# Minibinder mutants against a bacterial four helix bundle protein

The target was a bacterial four helix bundle protein, or possibly one domain of it. Its binding site was mostly helical, mixing hydrophobic and charged side chains, and extended into a C-terminal loop.

Target sequence: MANYKKLIVWQKAHQLALEVYRLTENFPKSEQYSLTLQLKRAVLSIPTNIVEGYNRKSKREFAYFIDISLGSLAEVEYLLDFSVDIGYIKSENLVLIRELIEEVGKLLWSIQKTKLQP

The binder, 68 residues long, met this site mainly through its helices 1 and 3.

Starting design: SEEEFERVYELVMSFIKDNLEELAELLLSKDLSKEEIFEKLDKIMDADPDATPEMMKAVREIFEDLLQ

Folding the sequences together gives this model.
């Protein structure tokens, strides 16, 4: 097994990406190169940057890539909220996805909060 | 001092990266009380030969913030 695949934060981010990909199957085809593409790119960025940061020798580089994943997580949350507002998905279909976002966020923030603010 | 903050930062990052799985299990636990989580966290830190009081205080503060 690749070393990063044992990481809970990666497993949750990977599952989040899979769930979002399945969700977008119901999006209008007209969004294929707009909202759907943006959402898929953002959600894939989360586990991708976890893997990239995990393989870095420098702890500062690790935190840098985790910060990118946090930004992508926020983008995914917004684009999903937007997708509800325009009627592409129903909020009740996001229960699992919102739980995954919360879990991934908690784990990513545990790493990022090491910036130590007195 | 700025050097002291840098040293503590490096210790915290090293601790978190070296214990990612155990820490993730604690942060996402639905079965443990907050007291049980901190008891287990303290055991993990006590087992770390590089742990210092300053590093342990910083890690506990991170957990307090995230477990609110």
């Amino acid at each position: 097994m690749a070393n990063y695949k044992k990481l809970i934060v990666w497993q949750k981010a990977h599952q989040l990406a899979l769930e979002v990909y399945r969700l977008t199957e119901n999006f209008p085809k007209s969004e294929q190169y707009s909202l759907t593409l943006q959402l898929k790119r953002a959600v894939l960025s989360i586990p991708t940057n976890i893997v990239e940061g995990y393989n870095r020798k420098s702890k500062r580089e690790f935190a840098y890539f985790i910060d990118i994943s946090l930004g992508s997580l926020a983008e995914v949350e917004y684009l999903l909220d937007f997708s509800v507002d325009i009627g592409y998905i129903k909020s009740e279909n996001l229960v699992l996805i919102r739980e995954l976002i919360e879990e991934v966020g908690k784990l990513l923030w545990s790493i990022q909060k090491t910036k130590l603010q007195p | 001092s700025e050097e002291e903050f840098e040293r503590v930062y490096e210790l915290v990052m090293s601790f978190i990266k070296d214990n990612l799985e155990e820490l993730a299990e604690l942060l996402l636990s639905k079965d443990l009380s907050k007291e049980e989580i901190f008891e287990k966290l303290d055991k993990i830190m006590d087992a770390d030969p590089d742990a210092t009081p300053e590093m342990m205080k910083a890690v506990r503060e991170i957990f307090e913030d995230l477990l609110q």

All structures and binding outcomes here were predictions, with no experimental measurement behind them. Each mutant was made from, and compared with, the best binder up to that point, called the working design. Mutations always refer to the binder.

## Helix 3 and the ends of helix 1

Given p.Leu11Gln + p.Leu66Met, the mutant was expected to fall far short of the starting design in binding. Binder Leu66, in helix 3, had rested against target Trp109 and Ser110, while binder Leu11, in helix 1, had no consistent partner on the target. The mutant could not be placed reliably, and neither mutation could be blamed alone.

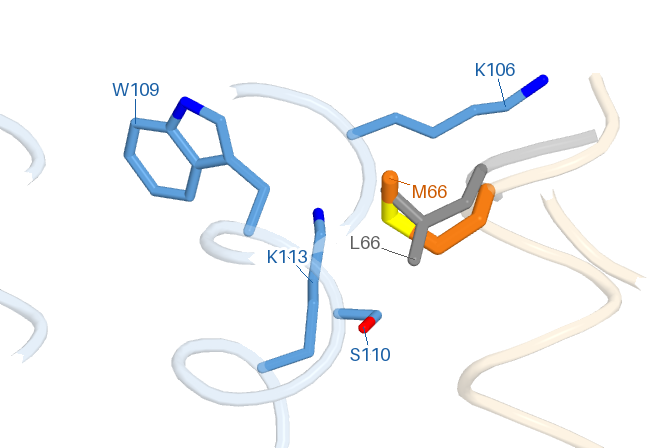
Position of p.Leu66Met near target Lys106, Trp109, Ser110 and Lys113, with the old side chain gray, the new one orange and target residues blue. Throughout, dashed lines are the polar contacts of just the one model drawn; a bond that most other predictions lack is treated as absent in the text.

With p.Leu66Glu alone, the binder's affinity was predicted to fall sharply. Leucine's contact with target Trp109 and Ser110 gave way to an uncertain binding mode. A carboxylate is costly to take out of water, so it probably suited this spot beside a tryptophan ring poorly.

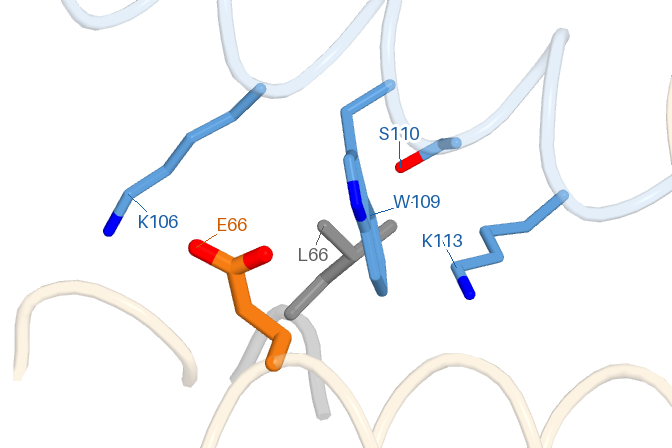
Close-up of p.Leu66Glu with target Lys106, Trp109, Ser110 and Lys113.

Next came p.Glu6Leu, which lowered predicted affinity relative to the working design. Binder Glu6, early in helix 1, had formed a salt bridge with target Arg60. Leucine cannot pair with a charge, a plausible cause, although the mutant gave no dependable complex to inspect.

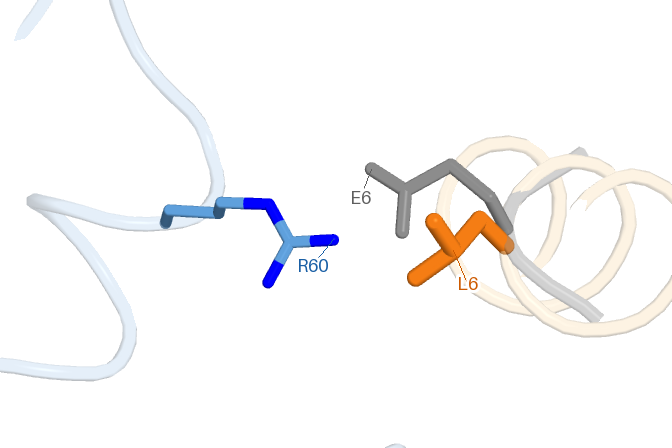
The p.Glu6Leu mutant laid onto the earlier design's pose, beside target Arg60.

The p.Glu25Val + p.Lys30Asn mutant probably bound far worse, according to the prediction. Binder Glu25, late in helix 1, had touched target Ile8, and binder Lys30, in the following loop, had paired with target Glu99. No clear binding mode remained. Either the missing charge pair or valine's weak preference for helices could have contributed.

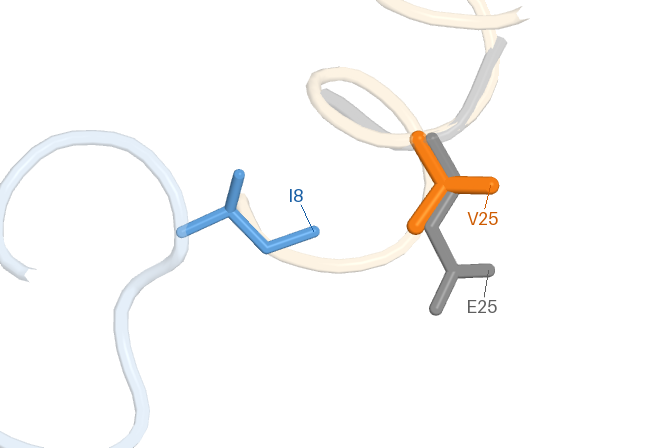
Position of p.Glu25Val beside target Ile8, with the mutant laid onto the earlier design's pose.

## The middle of helix 1

For p.Lys17Phe, the computed effect on binding was strongly favorable. Binder Lys17 had hydrogen bonded to the backbone of target Arg56 and leaned on target Phe62. Phenylalanine gave up that bond and lay against target Lys59 and Phe62, while binder Tyr9 gained contact with target Leu116. An aromatic ring likely covered this nonpolar surface better than a charged side chain. This mutant became the working design.

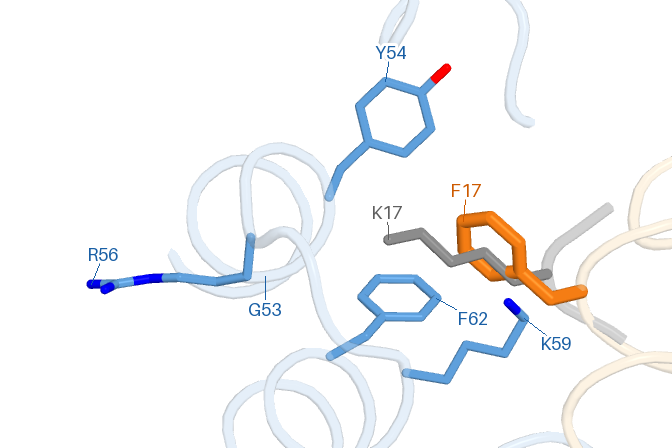
Close-up of p.Lys17Phe with target Gly53, Tyr54, Arg56, Lys59 and Phe62.

Given p.Val12Ser, the mutant was expected to roughly equal the working design in binding. Both side chains touched target Thr114, whose methyl and hydroxyl groups may accommodate either kind of neighbor. Binder Tyr9 lost its contact with target Leu116 at no evident cost. Valine stayed.

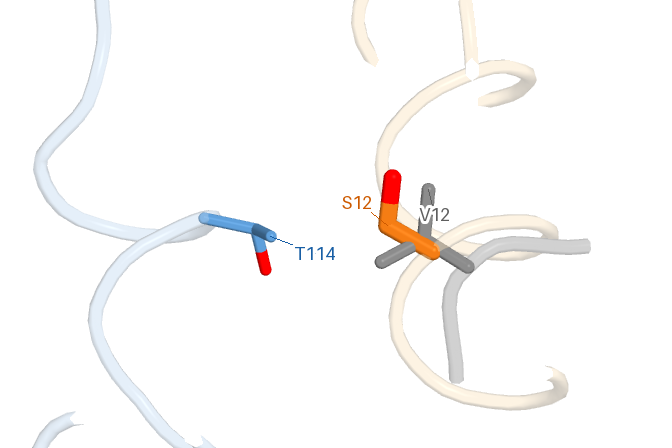
Close-up of p.Val12Ser with target Thr114.

When the binder carried p.Glu21Asn, its predicted affinity rose greatly. Binder Glu21 had touched target Leu7 and hydrogen bonded to the backbone of target Ile8. Asparagine bonded to the backbones of target Lys6 and Ile8 and nestled against the latter. Its amide both donates and accepts hydrogen bonds, which probably suited this exposed backbone. Binder Ser14, Leu20 and Leu27 also gained contacts with target Lys59, Leu7 and Lys106, respectively. The mutation was carried forward.

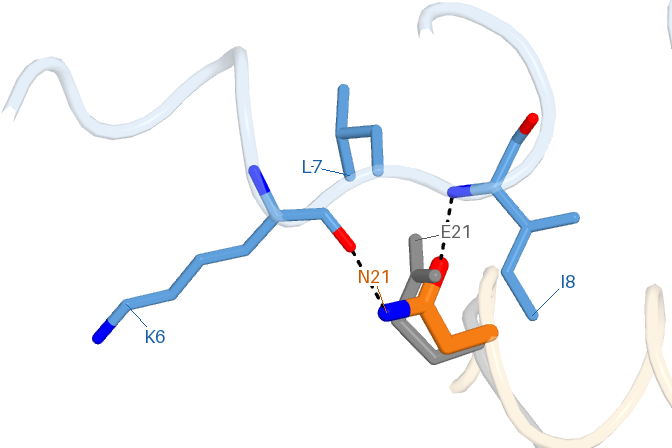
Close-up of p.Glu21Asn with target Lys6, Leu7 and Ile8.

## Helix 1 and the target's C-terminal loop

In the case of p.Tyr9Glu + p.Ile16Phe, modelled affinity was raised above that of the working design. Binder Tyr9 had lain against target Arg60, Thr114 and Lys115. Glutamate formed a salt bridge with target Arg60, touched target Lys115 and Leu116, and hydrogen bonded to the latter's backbone. At binder position 16, phenylalanine exchanged target Ile111 for Ser110 and kept Thr114.

Among other shifts, binder Ala58 reached target Leu116, and binder Glu10 lost its salt bridge with target Arg60. An acid plausibly suited this basic corner, but the two mutations were not separated. Both joined the working design.

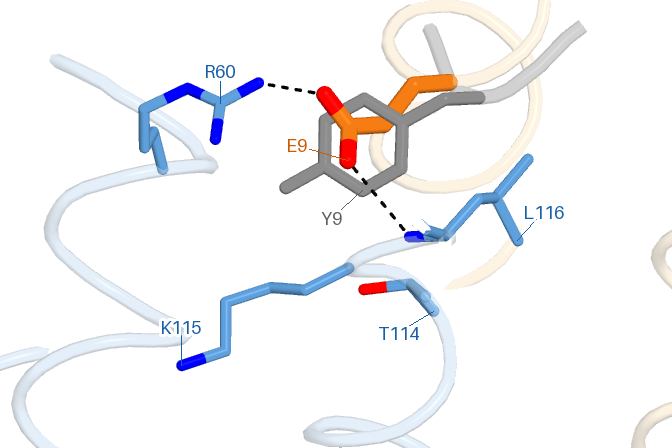
Close-up of p.Tyr9Glu with target Arg60, Thr114, Lys115 and Leu116.

The p.Phe5Leu mutant was predicted to bind about equally well. Near the start of helix 1, leucine kept the ring's contacts with target Leu116 and Gln117 but not Pro118. New hydrogen bonds from binder Glu9 to target Gln117, and contact between binder Val8 and target Leu116, may have compensated. Phenylalanine was retained.

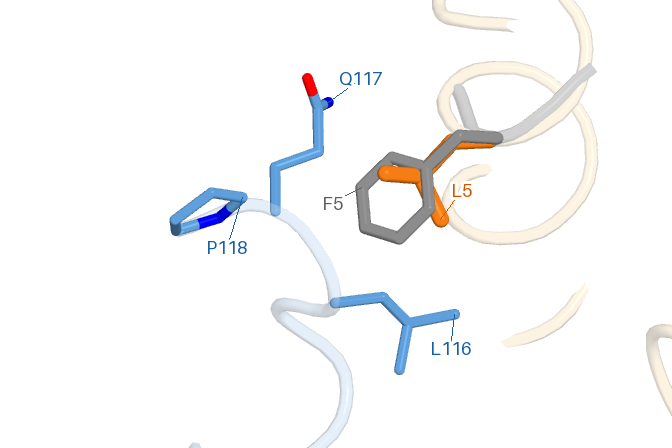
Close-up of p.Phe5Leu with target Leu116, Gln117 and Pro118.

For p.Glu9Tyr + p.Ser14Ala, the computed effect on binding was unfavorable. The restored tyrosine touched only target Thr114, giving up the salt bridge to target Arg60 and the backbone bond to target Leu116. Alanine settled against target Lys59, which serine had only grazed. Losing glutamate's polar contacts seemed the likelier cause, though this was not isolated.

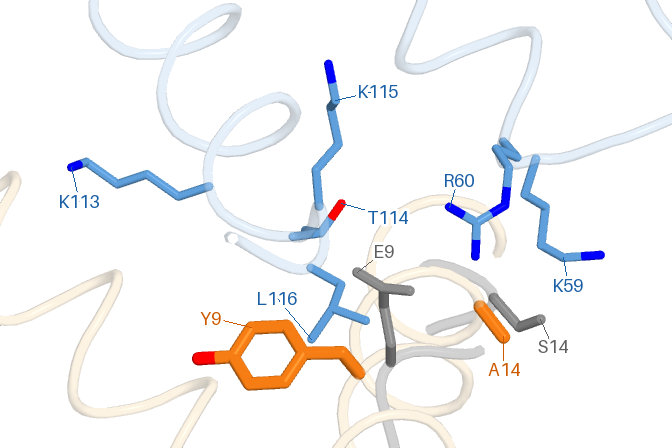
Close-up of p.Glu9Tyr + p.Ser14Ala with target Lys59, Arg60 and Lys113 through Leu116.

## Along helix 1, the adjoining loop and helix 3

Given p.Phe17Met, binding was expected to be about level with the working design. Methionine met the same target residues as phenylalanine now did: Tyr54, Lys59 and Phe62. This suggested that the position needed hydrophobic bulk more than a ring as such. Phenylalanine stayed.

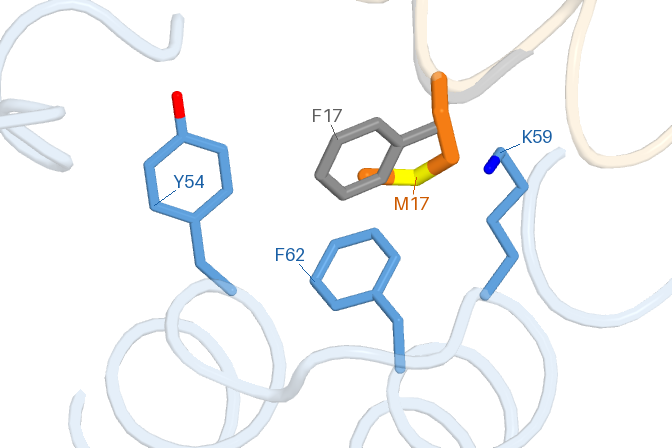
Close-up of p.Phe17Met with target Tyr54, Lys59 and Phe62.

With p.Lys30Arg in the binder, predicted affinity held steady. The loop lysine by now only brushed target Glu99, whereas arginine formed salt bridges with target Glu99 and Glu103. Exposed charge pairs compete with water, which may explain why they added so little. The mutation was not kept.

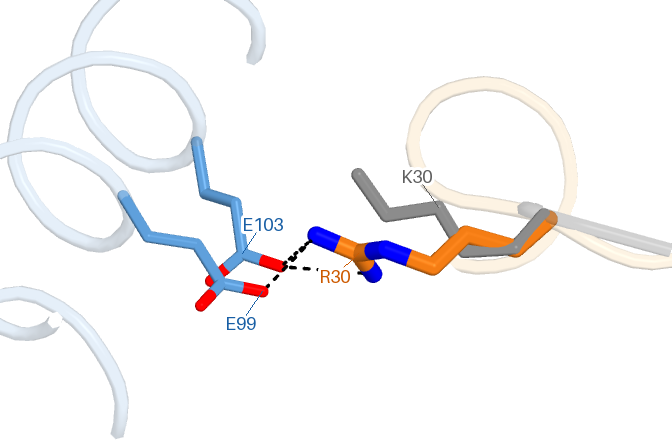
Close-up of p.Lys30Arg with target Glu99 and Glu103.

As for p.Leu66Val, modelled affinity was neither clearly raised nor lowered. Leucine had touched target Trp109, Ser110 and Lys113, while the shorter valine touched target Lys106 and Ser110. Binder Asp65 picked up target Lys113, and binder Leu27 lost target Lys106. A smaller nonpolar residue appeared tolerable here, but leucine remained.

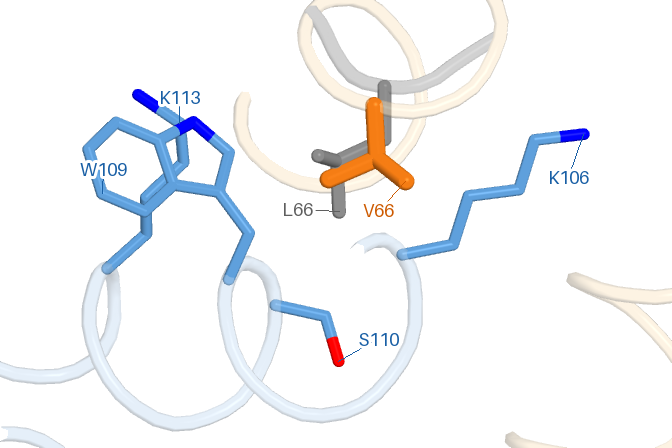
Close-up of p.Leu66Val with target Lys106, Trp109, Ser110 and Lys113.

The p.Leu27Ile mutant probably bound about equally, by the computed comparison. Near the end of helix 1, both isomers lay against target Lys106 and Leu107, so branching seemed to matter little. The working design was unchanged.

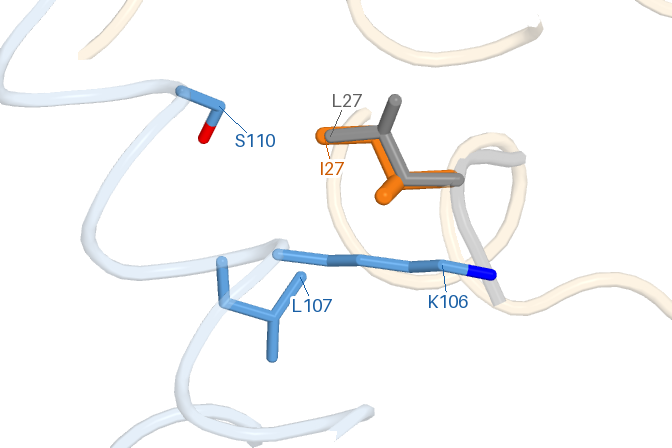
Close-up of p.Leu27Ile with target Lys106, Leu107 and Ser110.

For p.Leu28Phe + p.Ile62Leu, the predicted effect on binding was strongly unfavorable. Binder Phe28 kept leucine's contacts with target Glu103 and Leu107 and added target Lys12 and Lys106. Binder position 62, in helix 3, still met target Lys113 and Thr114. However, binder Leu27 lost target Lys106 and Leu107, and binder Ala58 lost target Leu116. The larger ring may have crowded out its neighbor, though a cost from p.Ile62Leu could not be excluded.

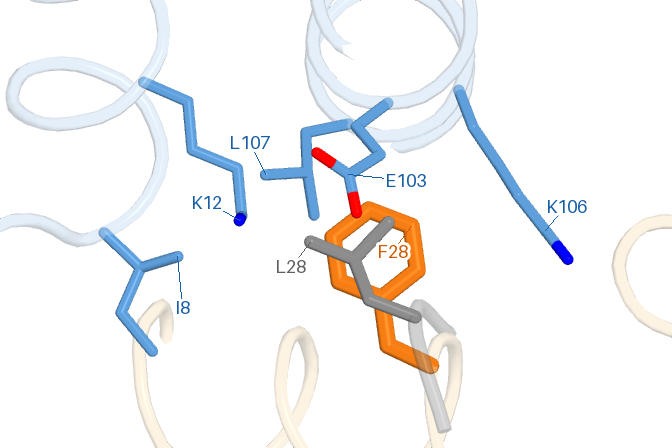
Close-up of p.Leu28Phe with target Ile8, Lys12, Glu103, Lys106 and Leu107.

Given p.Leu66Ile, the mutant was expected to roughly match the working design in binding. Isoleucine preserved the contacts with target Trp109, Ser110 and Lys113 and added target Lys106, which binder Leu27 lost. As with valine, an aliphatic side chain seemed sufficient. Leucine was kept.

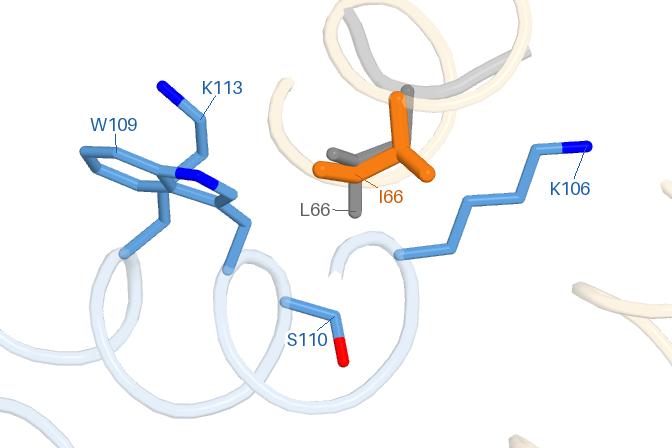
Close-up of p.Leu66Ile with target Lys106, Trp109, Ser110 and Lys113.

When the binder carried p.Glu9Tyr + p.Leu28His, its predicted affinity fell steeply. Binder Glu9 had engaged target Arg60, Lys115 and Leu116, and binder Leu28 had covered target Glu103 and Leu107. The mutant had no trustworthy placement. Removing a charge pair near one end of helix 1 and adding polarity at the other may have loosened both.

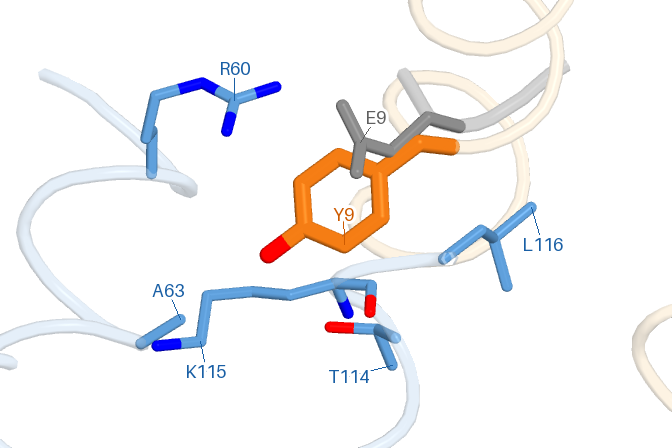
Position of p.Glu9Tyr near target Arg60, Ala63 and Thr114 through Leu116, with the mutant laid onto the earlier design's pose.

In the case of p.Met13Gln + p.Leu27His, modelled affinity was lowered. Binder Met13 had spanned target Lys59, Arg60, Thr114 and Lys115, of which glutamine kept only Thr114. Histidine touched target Ser110 in place of leucine's partners, target Lys106 and Leu107. Both polar replacements in helix 1 gave up nonpolar packing, so either could have been responsible.

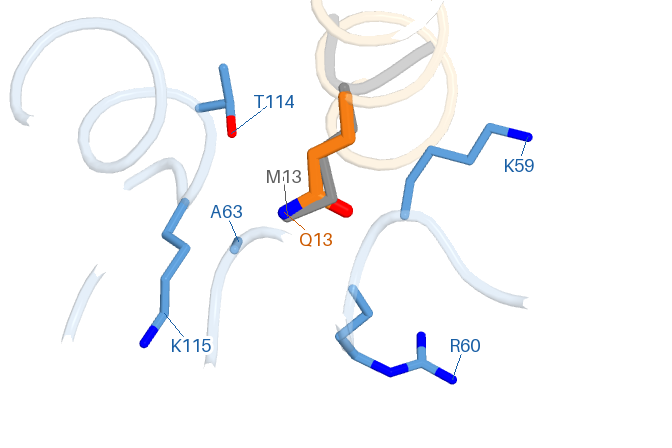
Close-up of p.Met13Gln with target Lys59, Arg60, Ala63, Thr114 and Lys115.

## The whole interface

The best design overall carried p.Tyr9Glu + p.Ile16Phe + p.Lys17Phe + p.Glu21Asn. It was predicted to bind far better than the starting design, with a confidently modelled interface.

Final design: SEEEFERVEELVMSFFFDNLNELAELLLSKDLSKEEIFEKLDKIMDADPDATPEMMKAVREIFEDLLQ

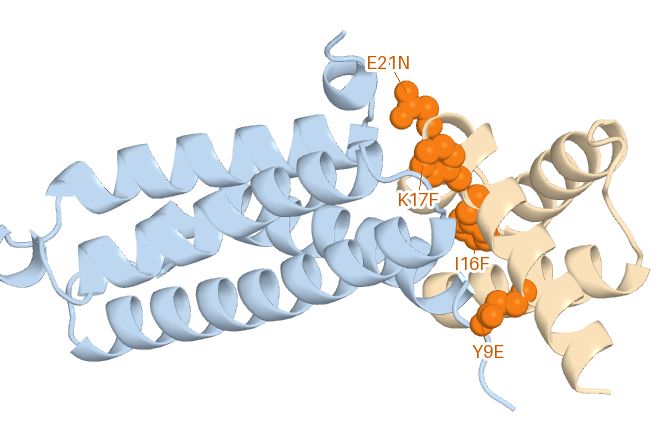
The whole final complex, with the target pale blue, the binder pale orange and side chains that differ from the start as orange spheres.

The predictions most clearly favored two features of binder helix 1: a large hydrophobic residue at position 17, phenylalanine or methionine, against target Tyr54, Lys59 and Phe62, and asparagine at position 21 for the backbone of target Lys6 and Ile8. They also favored binder Glu9, facing target Arg60 and Leu116, together with binder Phe16, though that evidence came only from paired mutations.

Around these, the favored binder presented nonpolar side chains: methionine at 13, leucine or isoleucine at 27, leucine at 28, and leucine, isoleucine or valine at 66. Binder positions 5, 12 and 30 tolerated leucine, serine and arginine, respectively, without gain.

The predictions argued against glutamate at binder position 66 and, in the starting design, leucine at 6. Less directly, through paired mutations, they disfavored polar residues at 13 and 27, phenylalanine or histidine at 28, and valine at 25 combined with asparagine at 30.